# Fitting a minibinder to the aromatic and acidic surface of NrdH-redoxin

This site on NrdH-redoxin from Micromonospora poses a mixed chemical problem. Aromatic rings lie close to acidic side chains and exposed backbone, largely on loops and a strand. A binder has to cover the rings while leaving the neighbouring polar groups with partners or access to water.

Target sequence: MITKLFTFGYGQTCPFTGRKLDDHYATITAATEAECTALMVNLFGAGWAFPYDTPEAAGVDRFGLTEHLRLTVGPAADASREAP

Starting design, a 93-residue helical minibinder: MSLLEEIIESIDKLISLLKKQIKNKNLSKKQKNYRKSIIKHLESLKKKAKKGEISKKDLHKHLERILTAAEKHFPILKEFTEVLKKLIKALEN

Predicted complex (target, then binder):
């Protein structure tokens, strides 16, 4: 399982809630980086900023970022893809 | 001479560098979208700065967030990070 953080940029709004996402990020856990990115693209399109591997790399504490969303893509599709 | 004029000029340069890279490089759709996303954020920051609607501290923070992303994802675009670093330093007084 791979965990990625995806930051939102200045002036972005959540398409589902209308919330401003300026200093927010999403945390996605899935089998691969590509699956993490695909989920973000499906949820937010191209309207997010950048992926990171760790909270430190994303600057969560440095910039005071708030977690908007935390999802794990777990056993949903194919159990063989979930095995370590 | 003025800090605002320096901010606007530097942001315009940053946008120009990203637009040139999108135009002059075989980038994937994903890579183009990263650069377009930064351009959109820079345009928003510029607009707010012109209106005096963003604090110097908040402008500095969002530019540093952009620098962090650029250093990780734009390894060939050194001129962009150099211009951005100069702008960030100018905001520190």

Every reported effect rests on a predicted structure, so complexes and outcomes alike are computed, not measured. Mutations are always in the binder, and each candidate is built from and compared with the incumbent, the best design so far.

At the start, the binder's helix 2 runs past the target's Tyr10 and Phe50. Helix 3 meets the target's Asp22, Asp23, Arg62 and Phe63, as well as the strand from Phe50 to Tyr52.

## The faces against Tyr10 and Phe50

The first candidate combines Lys30Asp, Leu45Met and Ala69Leu, and it ranks far worse than the starting design. In the incumbent, Lys30 has no lasting contact, Leu45 rests on the target's Tyr10, and Ala69 lies against its Phe50. The candidate cannot be placed reliably, so its new contacts are unknown. Leucine may be too bulky at position 69, but the mutations cannot be judged separately.

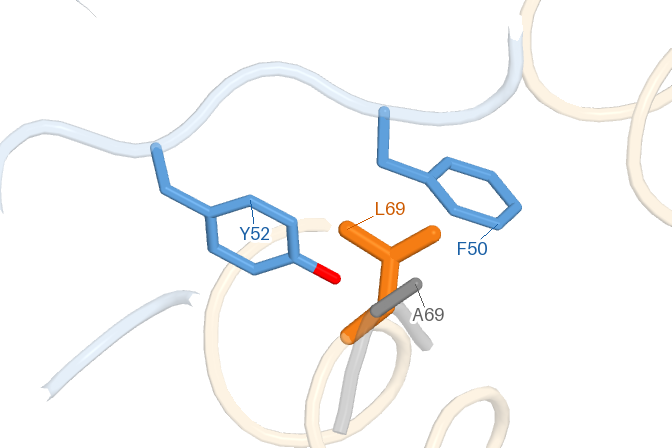
Ala69Leu beside the target's Phe50 and Tyr52, with the old side chain in gray, the new one in orange and target residues in blue. Throughout, dashed lines are the polar contacts of just the one model drawn; some don't hold up in repeat predictions, and the text doesn't count them.

Mutating His41Ile, Lys48Leu and His73Ile together is predicted to impair binding severely. The binder's His41 and His73 hydrogen-bond to the target backbone at Tyr10 and Pro51 respectively, while Lys48 leans on Tyr10. No trustworthy pose emerges for the candidate. Isoleucine side chains cannot form hydrogen bonds, a plausible cost, though no single mutation is shown to be responsible. The starting design stays.

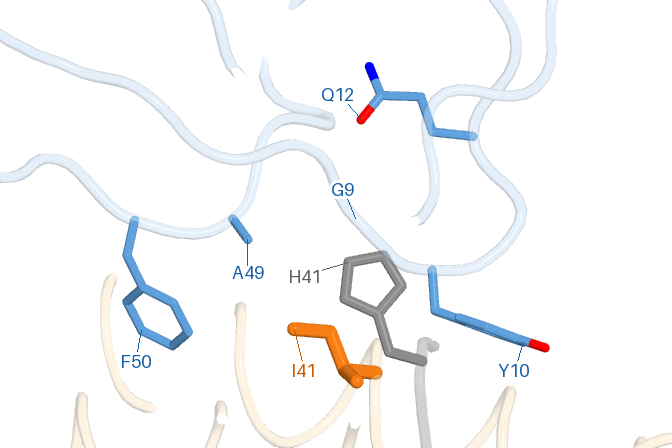
His41Ile with the target's Gly9, Tyr10, Gln12, Ala49 and Phe50.

## Helix 3 between Asp23 and the strand

Arg65Lys, on its own, comes out far behind in the prediction and is dropped. The binder's Arg65 hydrogen-bonds to the target backbone at Phe8 and Asp22, forms a salt bridge with Asp23, and lies against the target's Phe63 and Leu65. With lysine, the binding pose is uncertain, so keeping the positive charge is not enough. One inference is that lysine's compact charge fits poorly beside these nonpolar groups without arginine's broad hydrogen-bonding head to compensate.

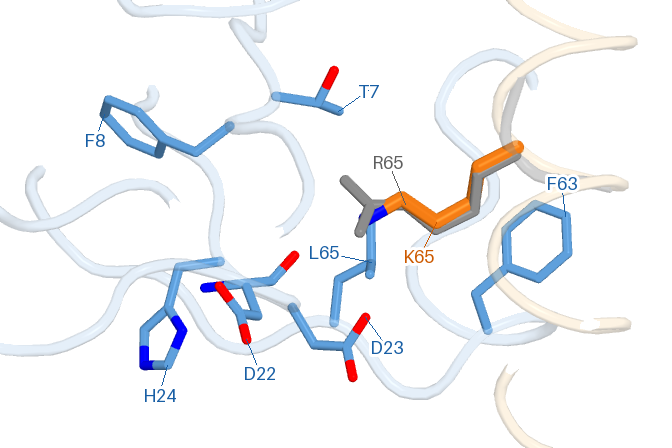
Arg65Lys, laid onto the earlier design's pose, near the target's Phe8, Asp22, Asp23, Phe63 and Leu65.

With Ala69Gly, predicted affinity is higher, and this candidate becomes the incumbent. Alanine's contact with the target's Phe50 gives way to a hydrogen bond from the glycine backbone to the target's Tyr52. The binder's His41 also gains a bond to the target backbone at Gly47. Glycine usually costs a helix some stability, but here removing the methyl group probably lets helix 3 sit closer to the strand.

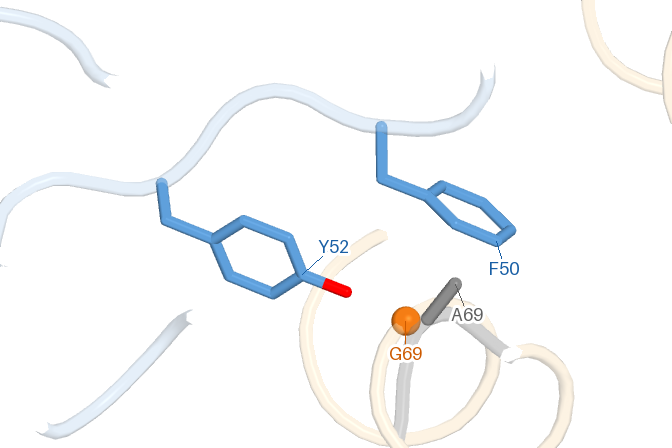
Ala69Gly next to the target's Phe50 and Tyr52.

The combination of Lys61Arg, Ile66Tyr and Gly69Ser ranks far worse. In the incumbent, Lys61 pairs with the target's Asp23 and both touches Phe63 and bonds to its backbone. Ile66 grazes the target's Phe50, and Gly69 bonds to Tyr52. The candidate has no dependable pose and is set aside. Every replacement is larger, so crowding is possible, but its source is unresolved.

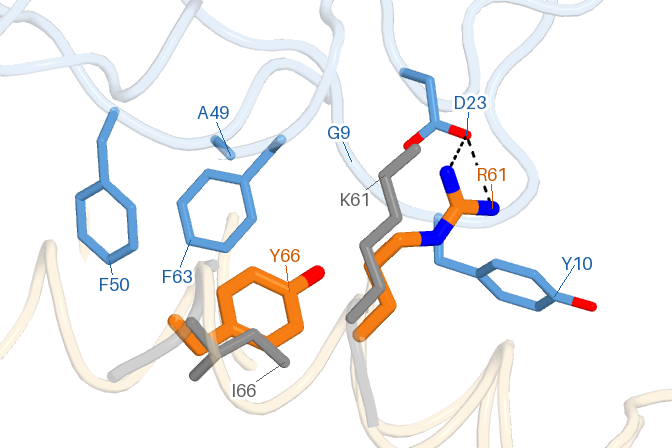
Lys61Arg and Ile66Tyr among the target's Tyr10, Asp23, Phe50 and Phe63.

Lys61Val is expected to give a weaker binder, so lysine stays. Valine loses the salt bridge to the target's Asp23 and the bond to the Phe63 backbone, and it only brushes that residue. Elsewhere, the binder's His41 gains contact with Ala49 but loses its bond to the Tyr10 backbone, and Arg65 parts from the target's Leu65. Position 61 appears to need both reach and a charged tip.

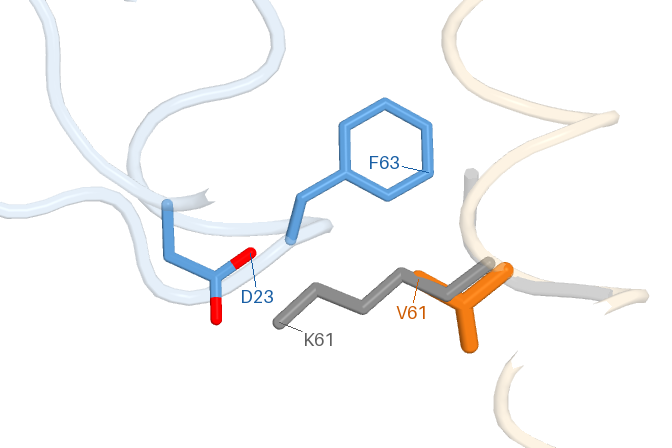
Lys61Val with the target's Asp23 and Phe63.

Ile66Leu comes out behind in the prediction, and isoleucine is retained. Leucine sits more fully against the target's Phe50, while the binder's His41 picks up Gln12 and loses its bond to the Gly47 backbone. The contacts give no clear explanation, but they show that extra nonpolar contact need not improve a design.

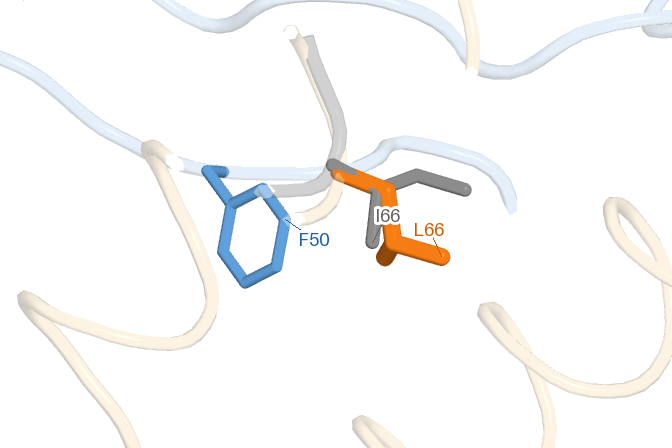
Ile66Leu beside the target's Phe50.

## The Trp48 edge and the Phe63 patch

Together, Lys30Leu and Asn33His are predicted to improve binding, and both are carried forward. The old side chains only skim the target, Lys30 at Thr37 and Asn33 at Ala46. Now Leu30 rests on the target's Trp48, while His33 lies against Ala46 and Trp48 and hydrogen-bonds to the Trp48 backbone. Covering this ring seems to outweigh the loss of the binder's His41 bond to Gly47 and its His62 contact with Asp22. Neither mutation can take sole credit.

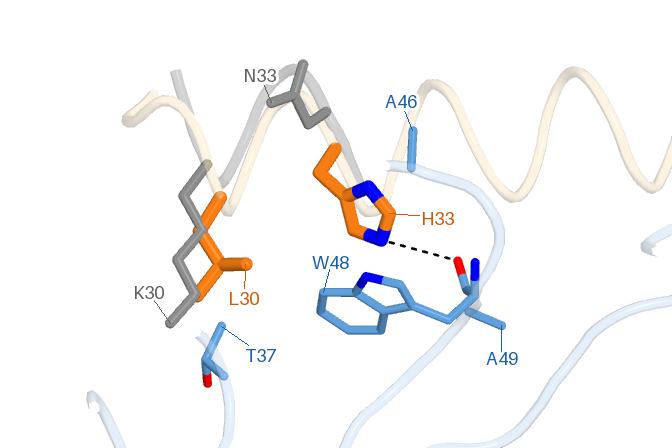
Asn33His and Lys30Leu near the target's Thr37, Ala46, Trp48 and Ala49.

Arg65Met ranks better and gives the new incumbent. Methionine keeps the contacts with the target's Phe63 and Leu65 but gives up the Asp23 salt bridge and the bond to the Phe8 backbone. Other binder residues adjust: His41 now bonds to that backbone, Lys61 bonds to the Phe63 backbone, and His62 returns to Asp22. Read alongside the lysine result, this suggests a fairly nonpolar niche, where arginine offsets the burial of its charge through hydrogen bonds, lysine does so poorly, and methionine has no charge to bury.

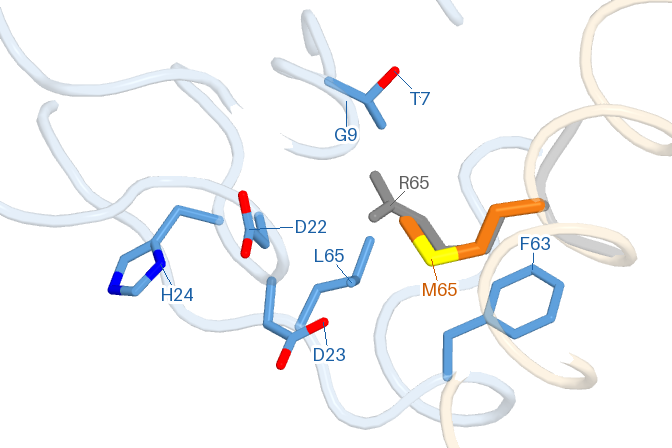
Arg65Met with the target's Asp22, Asp23, Phe63 and Leu65.

## Around Tyr10, the strand and helix 1

Predicted affinity is much lower for the candidate carrying Leu45Pro, Lys48Glu and Ala70Ile. Positions 45 and 48 still touch the target's Tyr10, and Glu48 adds a hydrogen bond to it. Ile70, like alanine, hardly reaches the target's Phe50, although Ile66 now settles against it. The binder's His62 loses its contact with Asp22 and its bond to Asp23. Proline may distort helix 2, and glutamate brings negative charge toward an acidic target, but neither effect is isolated. None of these mutations is kept.

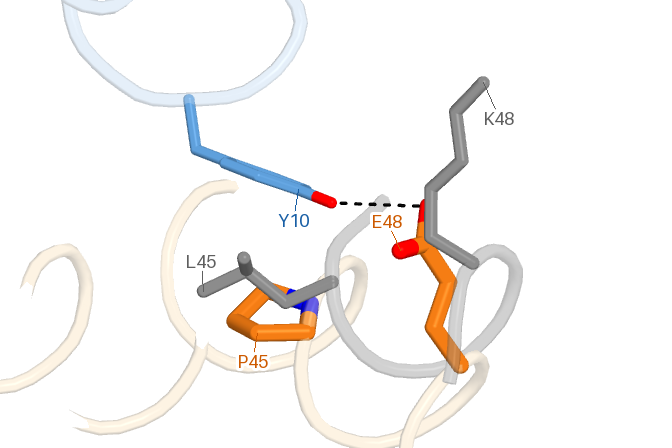
Lys48Glu and Leu45Pro around the target's Tyr10.

Pairing Glu64Trp with His73Phe puts the design far behind in the prediction, leaving the incumbent in place. Trp64 lies against the target's Arg62 and Phe63 but cannot make glutamate's salt bridge to Arg62. Phe73 keeps the contacts with the target's Phe50 and Pro51 and adds Tyr52, but forfeits histidine's bond to the Pro51 backbone. Each mutation trades a specific polar interaction for ring contact, and the combined trade appears poor.

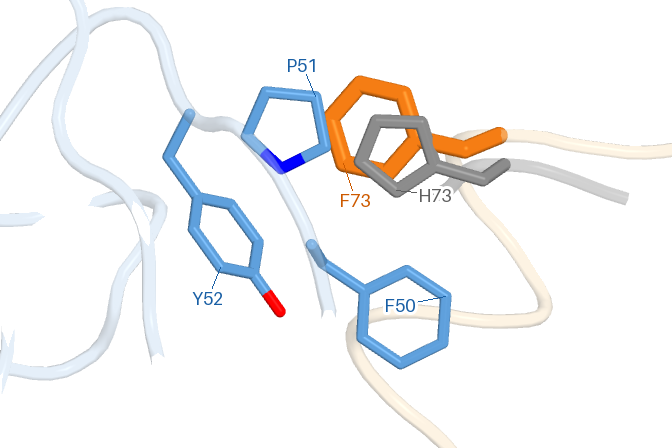
His73Phe against the target's Phe50, Pro51 and Tyr52.

Lys19Glu leaves predicted affinity essentially unchanged and is not adopted. Neither side chain at this helix 1 position holds a contact with the target, which probably explains why the charge reversal matters so little.

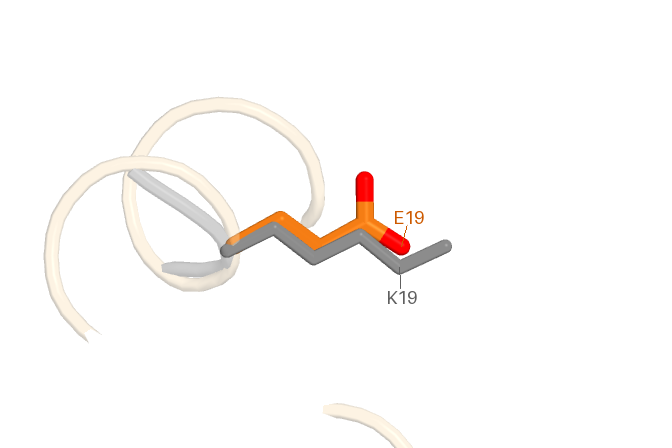
Lys19Glu, with no target residue near enough to be drawn.

The Leu45Phe candidate ranks worse, so leucine remains. Both side chains rest on the target's Tyr10, and no other contact changes. The cause is unclear, though a larger, rigid ring may fit this space less comfortably.

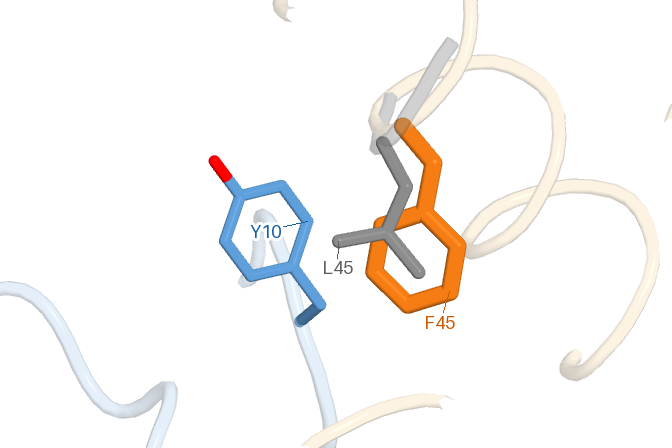
Leu45Phe beside the target's Tyr10.

## The acidic loop and its aromatic neighbours

Asp58Arg with Thr68Val is expected to make a stronger binder, and the pair joins the incumbent. Asp58 has no persistent target contact, whereas Arg58 forms salt bridges with the target's Asp22 and Asp23. Val68 gives up threonine's hydrogen bond to the target's Arg62 and nestles against Tyr52 and Phe63. Both changes suit their surroundings, a cation beside acids and a nonpolar group between rings, but their shares of the gain are unknown.

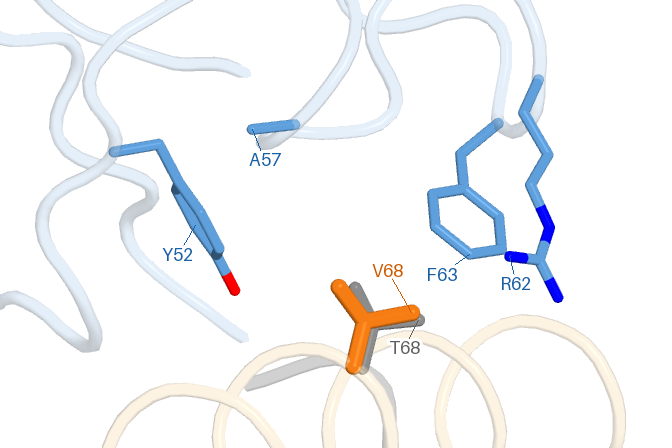
Thr68Val among the target's Tyr52, Ala57, Arg62 and Phe63.

The candidate with Lys29Ala, Ser44Ala and Phe74Met comes out ahead in the prediction and takes over as incumbent. Position 29 stays clear of the target, Ala44 touches the target's Tyr10 as serine does, and Met74 loses phenylalanine's faint contact with Phe50. The binder's Leu30 and Tyr34 also leave the target's Trp48, and Lys72 loses its salt bridge to Asp53. These contacts do not account for the gain. Alanine's preference for helices might contribute.

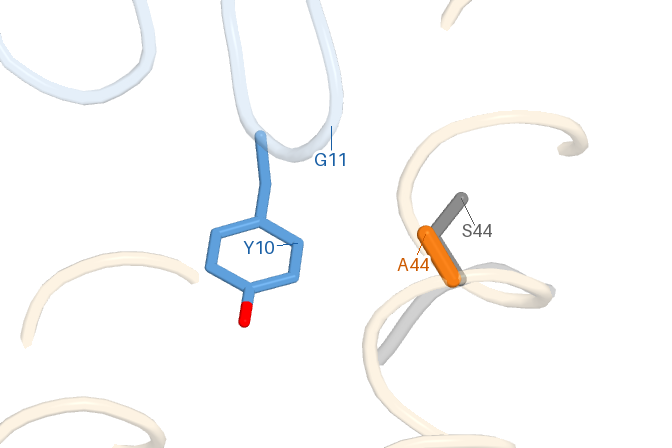
Ser44Ala next to the target's Tyr10 and Gly11.

Introducing Lys48Ile, Arg58Trp and Glu64Ile is predicted to impair binding greatly, and the incumbent stands. Ile48 keeps lysine's contact with the target's Tyr10. Trp58 also rests on Tyr10, abandoning the salt bridges to Asp22 and Asp23, and Ile64 retains Phe63 but loses the bridge to Arg62. The binder's Ile54 leaves Tyr10, and His41 loses both Ala49 and its bond to the Phe8 backbone. Lost charge pairing is a likely contributor, though the mutations are not separated.

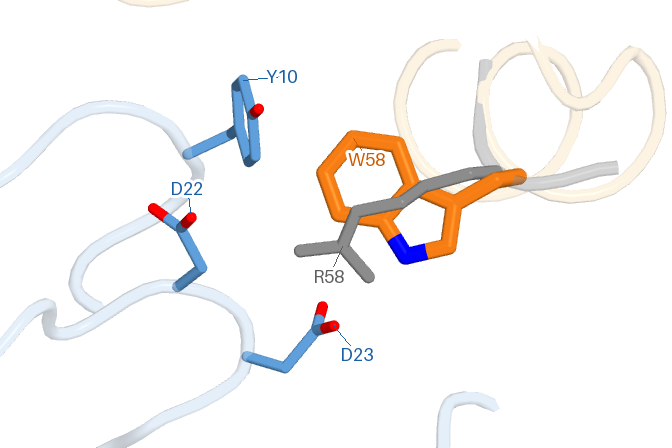
Arg58Trp with the target's Tyr10, Asp22 and Asp23.

## The whole interface

The best design overall carries Lys29Ala, Lys30Leu, Asn33His, Ser44Ala, Asp58Arg, Arg65Met, Thr68Val, Ala69Gly and Phe74Met. It ranks far better than the start, and its interface is predicted with confidence.

Final sequence: MSLLEEIIESIDKLISLLKKQIKNKNLSALQKHYRKSIIKHLEALKKKAKKGEISKKRLHKHLEMILVGAEKHMPILKEFTEVLKKLIKALEN

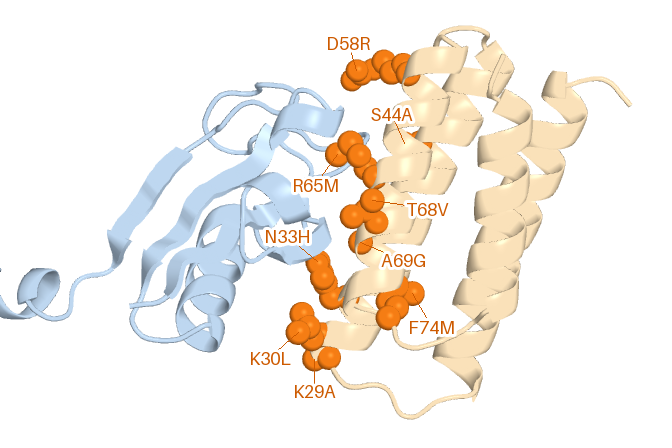
The whole final complex, with the target in pale blue, the binder in pale orange and the side chains that differ from the start as orange spheres.

The predictions favor closely fitted cover for the target's rings. The binder's Ala44, Leu45, Lys48 and Ile54 surround the target's Tyr10, while Tyr34 and Ile38 cover Phe50. The target's Phe63 patch suits a flexible, uncharged methionine at binder position 65 and accommodates a compact valine at 68. Glycine is preferred at 69, where helix 3 meets the target's Tyr52.

The favored design also keeps its polar partners. Histidines at binder positions 33, 41 and 73 combine packing with hydrogen bonds to the target backbone. Arg58 and Lys61 supply long, positive side chains to the target's acidic loop, helped by His62, and Glu64 pairs with the target's Arg62. Among these, only Lys61 is tested by a single mutation.

Single mutations argue against lysine at binder position 65, valine at 61, leucine at 66 and phenylalanine at 45. Combined mutations suggest, less firmly, avoiding larger residues at 69, proline within helix 2, and hydrophobic replacements for the histidines and charged residues that pair with the target.